The target is a GntR-family regulatory protein from Geodermatophilus ruber, and the sequence used here may cover just one domain of it. The site combines a helical surface with a neighbouring pair of strands and the loops around them, and the binder is a nanobody.

Target sequence: MSPPGEGFPGGVPRGTWRSRVKVSGLPGPVVVVAAQLSCFAADDDATDVAMPPVRLLAEAAQIPARVVRRALSALVAAGWVALDTGPGYPVARFCIPRHAGPSPARRRPTPGARR

Starting nanobody: QVQLVESGGGLVQAGGSLRLSCAVSGRLIGNFFIGWFRQAPGKEREFVAGIRYFLEDTYVADSAKGRFTISRDNAKNSVYLQMDSLKPEDTALYYCAADRTDDSDTIGYPEDYDYWGQGTQVTVSS

Co-folded model of the target and the binder:
């Protein structure tokens, strides 16, 4: 039903993604799982990662599998990860949601609520 | 576009094992379920086991618990149903199906699955 462009955000390089996740406001365990997932990508230019078995991700992060699944679900729901079978194997794509976090330069509260 | 293709069925003696595969071709996006259903002649299609494809949490019907295991292939878009300790009452046509809802309450209901394979026959001789 949905047009592909609306429901399927494009991937961004891992390096950019990691930086944005760290300042996203996501709960700490979710940020940890995101970081561990990204470690399976080839390098900072990769825009996705072959989806590792959840057991392997849980072992690497030293977090119970149920917590890893909850964190991955949160990342998907918040638009930070897109799950995709398109390349012919299971892939997690690094995405930045349209409403994600601050613009890089403008997260400071201003006295007087300027904007 | 999306196709599900089952394989691995066959004839096996009671107590034996089979491994069924469900290959997903085409693009399926999101947090979907893959379910295995079976249908014996004259019976209704019944849920056997299911997996949330990417997150890998699994659900197994009581009749199969402890004997059947469902898992995702790490290298390609496939799901496996490992069937151990097979009994003659496991004889059926086995289907895999995909449900795009993220609602585990519906995993056991065939009417909630959008995509279906053609089935693979499992026959367990006594």
């Amino acid at each position: 039903m949905s047009p592909p462009g609306e429901g399927f955000p494009g991937g961004v390089p891992r390096g950019t993604w990691r930086s944005r996740v760290k300042v996203s406001g996501l709960p700490g365990p979710v940020v940890v799982v995101a970081a561990q997932l990204s470690c399976f990508a080839a390098d900072d230019d990769a825009t996705d990662v072959a989806m590792p078995p959840v057991r392997l991700l849980a072992e690497a992060a030293q977090i119970p599998a149920r917590v890893v699944r909850r964190a991955l679900s949160a990342l998907v729901a918040a638009g930070w990860v897109a799950l995709d079978t398109g390349p012919g194997y299971p892939v997690a794509r690094f995405c930045i949601p349209r409403h994600a976090g601050p613009s890089p330069a403008r997260r400071r509260p201003t006295p007087g609520a300027r904007r | 576009q999306v196709q599900l293709v089952e394989s691995g069925g066959g004839l096996v003696q009671a107590g034996g094992s089979l491994r069924l595969s469900c290959a997903v071709s085409g693009r399926l996006i999101g947090n979907f379920f893959i379910g295995w259903f079976r249908q014996a002649p004259g019976k209704e299609r019944e849920f056997v086991a299911g997996i949330r494809y990417f997150l890998e949490d699994t659900y197994v019907a009581d009749s199969a618990k402890g004997r059947f295991t469902i898992s995702r292939d790490n290298a390609k878009n496939s799901v496996y149903l490992q069937m151990d300790s097979l009994k003659p009452e496991d004889t059926a046509l086995y289907y895999c199906a995909a449900d795009r809802t993220d609602d585990s309450d519906t995993i056991g209901y065939p009417e909630d699955y959008d995509y279906w394979g053609q089935g693979t026959q499992v026959t367990v001789s006594s």

All the structures and shifts in binding described here are computational predictions, not experimental observations. Residues are numbered sequentially along each chain, not by an antibody scheme.

At the start, the nanobody's CDR1 runs along a target strand and the loop after it, with G26 and L28 hydrogen bonding to target T85 and G30 to target L83. From CDR2, F54 sits among target M51, L83, D84, T85 and P90, while L55 leans on the helix bearing target R69, L72 and S73. The framework joins in: R72 bonds to the backbone of target M51, N74 rests on target P53, and N77 bonds to the backbone of target T85 and G88. Each step modifies the parent, meaning the best design so far.

The first step, L28E in CDR1, ranks far worse than the parent. L28 holds target T85 through main-chain hydrogen bonds, and the glutamate variant has no reliable pose. Glutamate could make the same bonds, so the leucine side chain may help shape the loop that presents them.

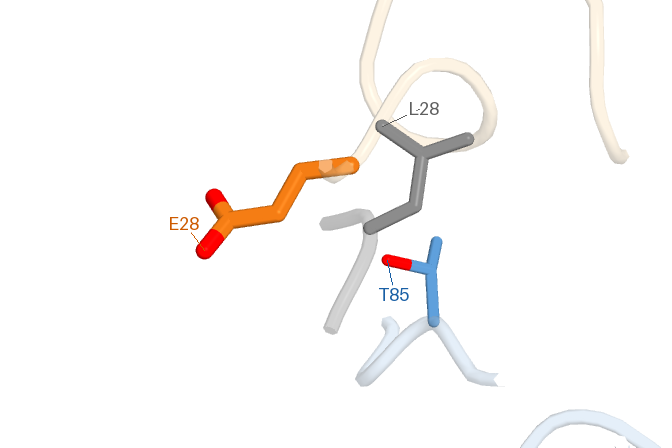
L28E beside target T85, with the old side chain in gray, the new one in orange and the target in blue. Only one of the repeated predictions is pictured each time, with dashes for its possible hydrogen bonds; the description keeps to bonds found in a majority of the models.

Y53R, in CDR2, is predicted to bind much more weakly. The tyrosine only grazes target T85 and P90, yet with arginine the complex cannot be placed with confidence. So little contact hardly explains the loss, though the ring may support the loop next to binder F54.

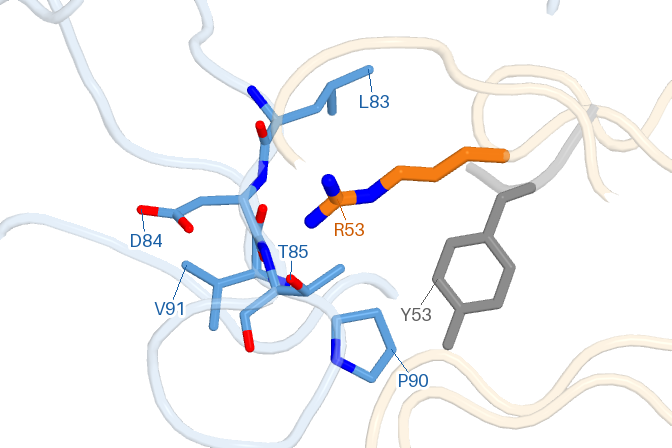
Y53R laid onto the parent's pose, near target L83, D84, T85, P90 and V91.

The next step combines R27H, I29H and F54V, and comes out far behind in the prediction. In the parent, R27 forms a salt bridge with target D84, I29 touches target F8, and F54 covers the patch around target M51, L83 and P90. No dependable pose remains. Valine is probably too short to replace the ring, but the three changes cannot be separated.

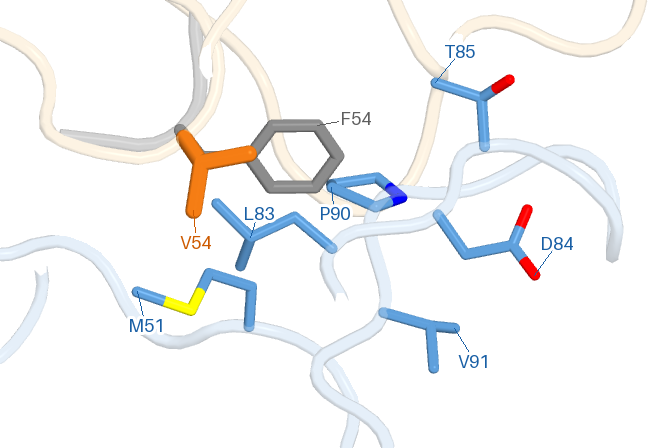
F54V overlaid on the parent's pose, among target M51, L83, P90 and their neighbours.

F32Q, in CDR1, is expected to reduce affinity sharply. The phenylalanine lies against target T85, the residue that CDR1 also holds by hydrogen bonds, and the glutamine variant finds no convincing arrangement. A flexible polar side chain may be a poor substitute for a ring sheltering those bonds.

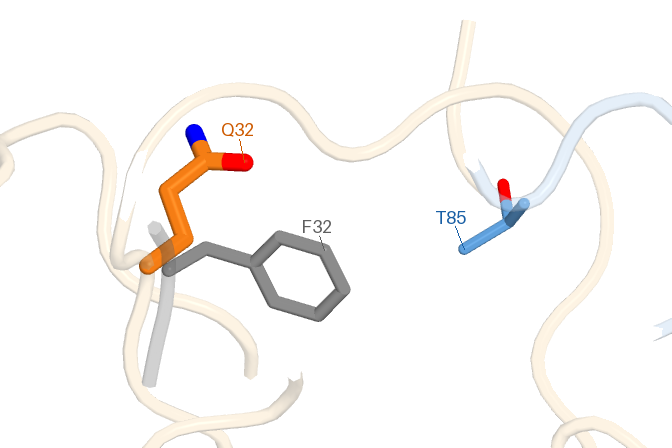
F32Q next to target T85.

L28K underperforms badly in silico. The parent's main-chain bonds to target T85 give way to an uncertain pose, as they do with glutamate. Since both charges fare poorly, losing the hydrophobic leucine seems a likelier cause than any particular electrostatic mismatch.

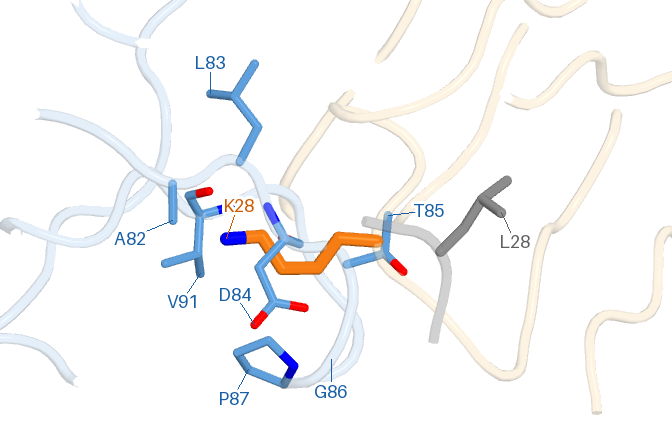
L28K on the parent's pose, alongside target A82 through P87 and V91.

With D57S in CDR2, the design ranks worse. Aspartate rests against target R69, which the shorter serine hardly reaches, and binder I29 also loses its contact with target F8. Removing a negative charge near an arginine could be the cost, although the shift in CDR1 may contribute too.

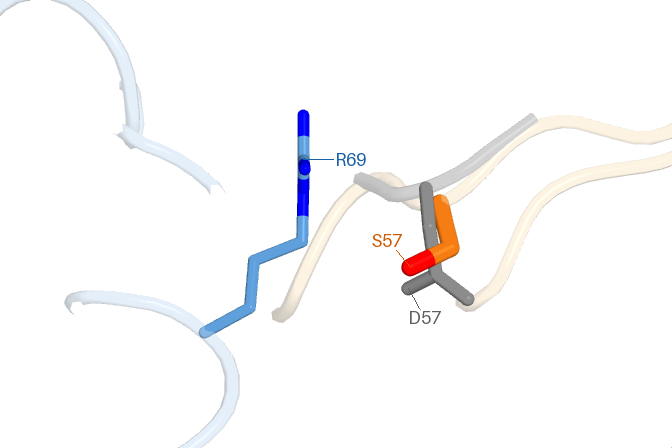
D57S beside target R69.

Next door, E56Y is predicted to weaken binding greatly. The glutamate lies against target V54 and hydrogen bonds to its backbone, whereas the tyrosine variant has no trustworthy pose. A carboxylate is a good partner for an exposed backbone amide, and a bulky phenol probably cannot take up the same geometry.

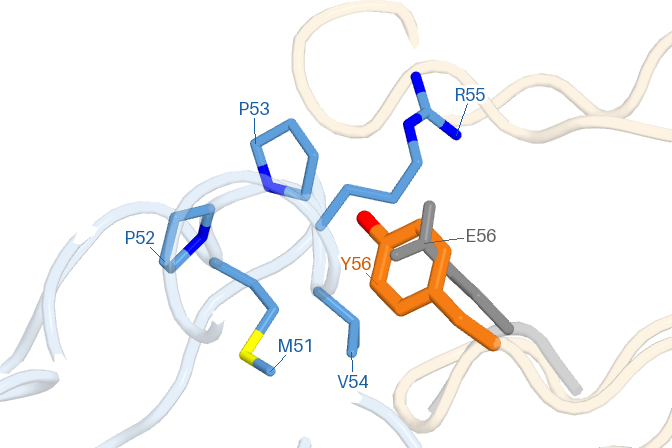
E56Y superimposed on the parent's pose, with target M51 through R55.

L55F, in CDR2, is expected to enhance affinity, and it becomes the new parent. Leucine touches target R69, L72 and S73, and phenylalanine keeps R69 and L72. The gains appear nearby, where binder Y53 now packs against target P90 and binder D57 forms a salt bridge with target R69. The larger, flatter side chain seems to seat CDR2 as a whole more favorably against the helix.

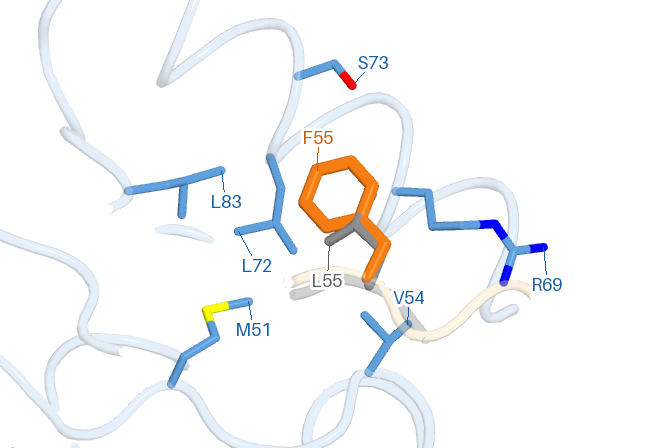
L55F with the old binder laid onto the new pose, near target R69, L72, S73 and L83.

On this parent, F55Y, D102T and E111I together rank far worse. F55 had been lying against target R69 and L72, while in CDR3, D102 had no stable contact and E111 only brushed target R114. The variant cannot be placed reliably. A hydroxyl may be unwelcome beside the target's leucine, but removing two acidic residues from CDR3 could matter as well.

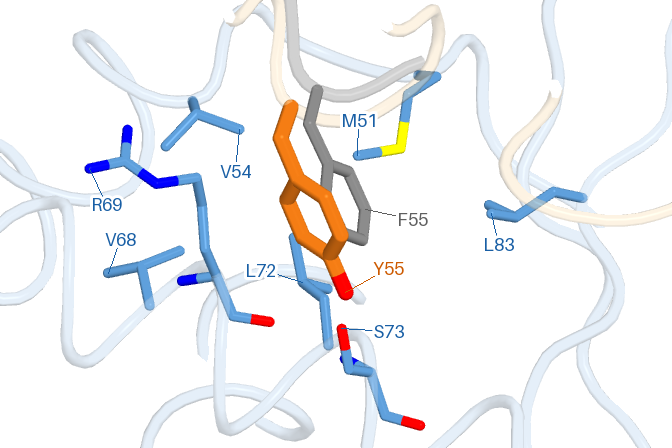
F55Y on the parent's pose, surrounded by target residues including V68, R69, L72 and S73.

The combination of F55L, D99A and D112E comes out a long way behind in the prediction. It removes the ring from target R69 and L72, lengthens the CDR3 residue that forms a salt bridge with target R108, and replaces binder D99, which has no steady partner on the target. With the resulting pose uncertain, no single change can be blamed.

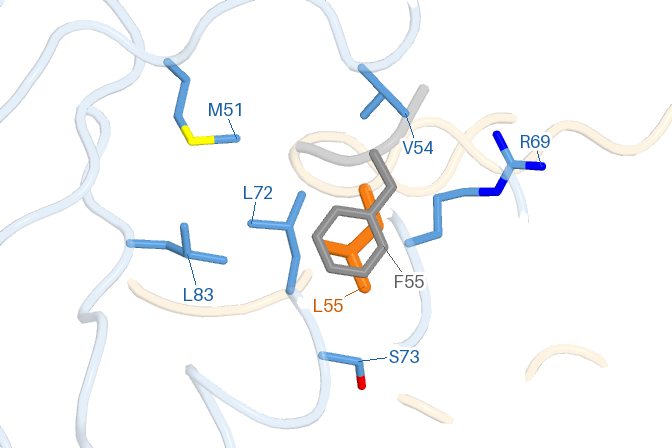
F55L with target M51, V54, R69, L72, S73 and L83.

R27K, D57T and D103S together outperform the parent in silico, and all three are carried forward. Lysine still lies against target D84 and near the like charge of target R93, but gives up the salt bridge and the contact with target G86. Threonine loses the salt bridge to target R69 and scarcely reaches that residue. In CDR3, serine drops a marginal contact with target R108, and elsewhere binder N31 comes away from target L83. These are all losses, so the contacts do not explain the improvement.

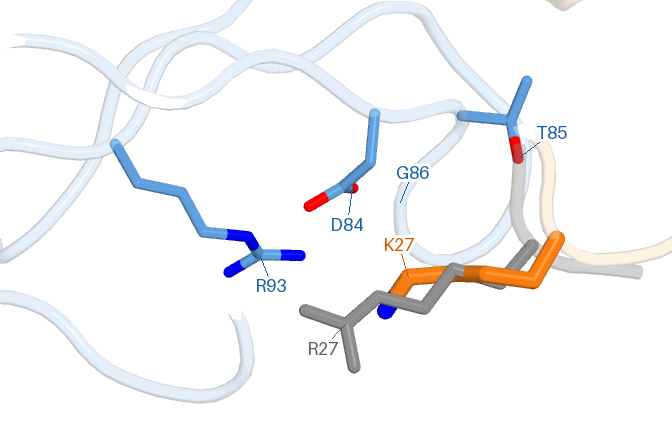
R27K near target D84, T85, G86 and R93.

G26A is predicted to bind far more weakly than this new parent. The glycine's backbone hydrogen bonds to target T85, and adding just a methyl group leaves no credible pose. Either space is tight or CDR1 needs a backbone conformation that glycine adopts more easily.

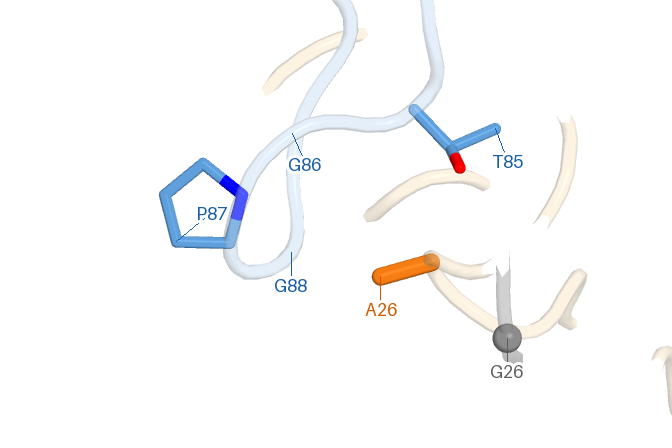
G26A laid onto the parent's pose, by target T85, G86, P87 and G88.

A step with L28S, G30M and F54W ranks much worse. L28 and G30 make the main-chain bonds to target T85 and L83, and F54 by now nestles among target M51, L83, D84, P90 and V91. The variant has no well-defined pose. Methionine and tryptophan could crowd the strand, and serine could loosen CDR1, but their effects are mixed together.

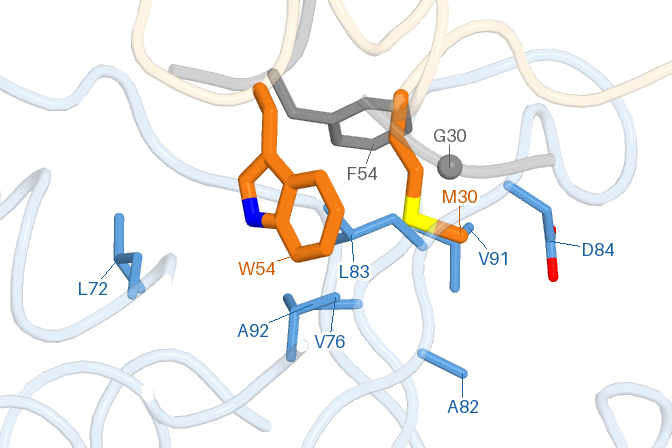
F54W and G30M overlaid on the parent's pose, near target residues including L72, V76, L83 and V91.

L28P, F54L and F55L are together expected to reduce affinity greatly. Proline lacks the amide hydrogen that position 28 can offer in pairing with target T85, and the leucines remove both rings from the surface spanning target M51, L72 and L83. Any of these might account for the lack of a reliable pose.

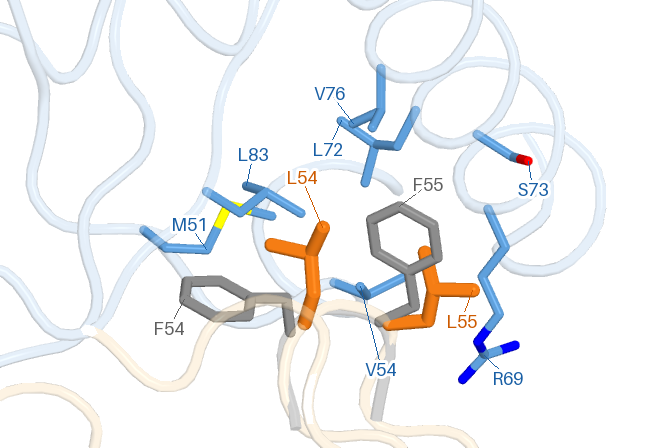
F54L and F55L on the parent's pose, facing target M51, R69, L72, L83 and nearby residues.

F55L on its own also underperforms by a wide margin in silico. In this parent, F55 packs against target R69, L72, S73 and L83 and makes a backbone hydrogen bond to R69. Leucine keeps the helix packing but loses that bond and the reach to L83. Binder E56 gains packing on target V54 and binder K27 moves away from target R93, without making up the difference. This isolates the value of the phenylalanine, which plausibly comes from spanning helix and strand.

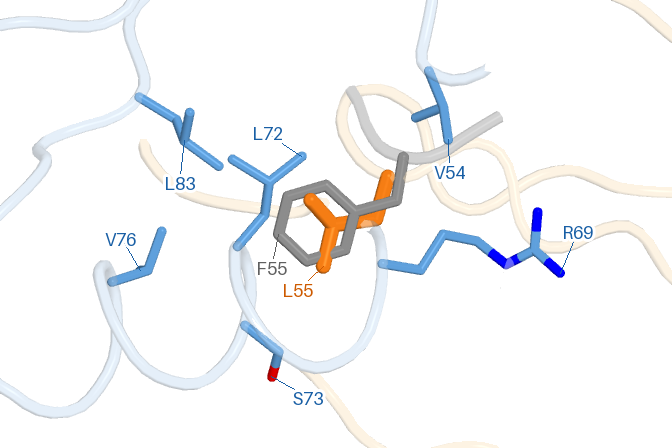
F55L among target V54, R69, L72, S73, V76 and L83.

With L28I, F32D and F55P, the design falls far behind in the prediction. The parent uses L28 and F32 at target T85, and F55 between the target's helix and strand, and the variant cannot be positioned with any certainty. The loss of both rings fits the earlier single changes at 32 and 55, so little can be concluded about isoleucine at 28.

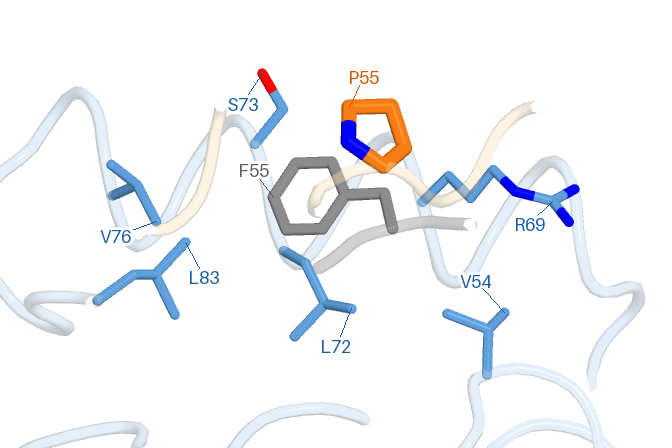
F55P superimposed on the parent's pose, with target V54, R69, L72, S73, V76 and L83.

The reversion K27R ranks worse. Arginine restores the salt bridge to target D84 and the contact with target G86, and like lysine it remains close to target R93. Lysine is therefore preferred in this background, for a reason the contacts do not reveal. An extra salt bridge in a model does not guarantee a better design.

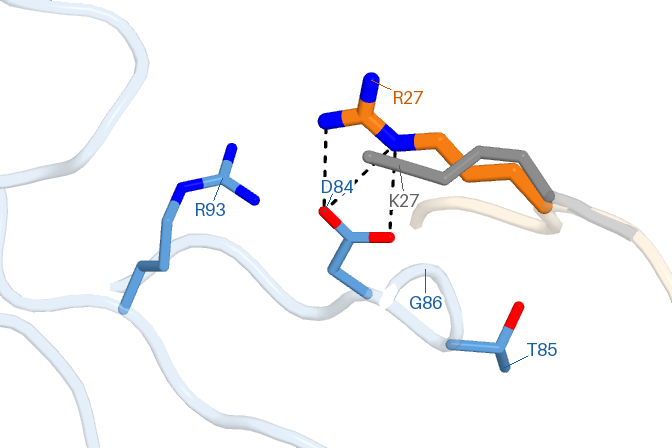
K27R beside target D84, T85, G86 and R93.

T57I is predicted to bind much more weakly. Threonine only skims target R69, while isoleucine packs against it. Both are branched near the backbone, so the trouble may lie in exchanging a hydroxyl for hydrophobic bulk beside a charged residue. Polarity is unlikely to be the whole story, since serine ranks below aspartate in the starting background.

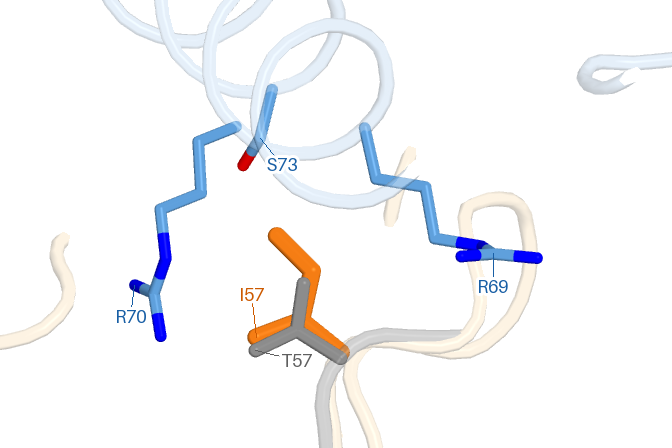
T57I with the old binder laid onto the new pose, near target R69, R70 and S73.

The best design carries R27K, L55F, D57T and D103S. It ranks far better than the starting nanobody, and its interface is predicted with moderate confidence.

Final nanobody: QVQLVESGGGLVQAGGSLRLSCAVSGKLIGNFFIGWFRQAPGKEREFVAGIRYFFETTYVADSAKGRFTISRDNAKNSVYLQMDSLKPEDTALYYCAADRTDSSDTIGYPEDYDYWGQGTQVTVSS

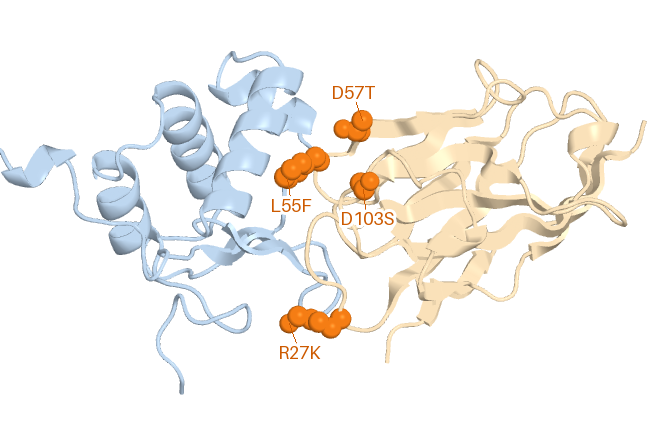
The whole final complex, with the target in pale blue, the binder in pale orange and the side chains that differ from the start as orange spheres.

Against this target, the predictions favor a CDR1 whose backbone pairs with target L83 and T85. That argues for keeping glycine at binder position 26, leucine at 28 and phenylalanine at 32, and probably glycine at 30, which is changed only alongside other residues. In CDR2 they favor phenylalanines at 54 and 55, covering the hydrophobic surface of target M51, L72, L83, P90 and V91, with the clearest evidence at 55. Binder Y53 belongs beside target P90, and E56 supplies a carboxylate to the backbone of target V54. Framework R72, N74 and N77 contact the target's loops in both the starting and final designs, though their importance is untested.

At the edges, lysine is preferred over arginine at binder position 27, and threonine over isoleucine at 57, while the separate contributions of D57T and D103S remain unknown. The predictions discourage a charge at 28 or 53, added bulk at 26 or 56, and loss of the rings at 32 and 55. They give more support to preserving backbone pairing and aromatic packing than to pursuing salt bridges with target D84 or R69.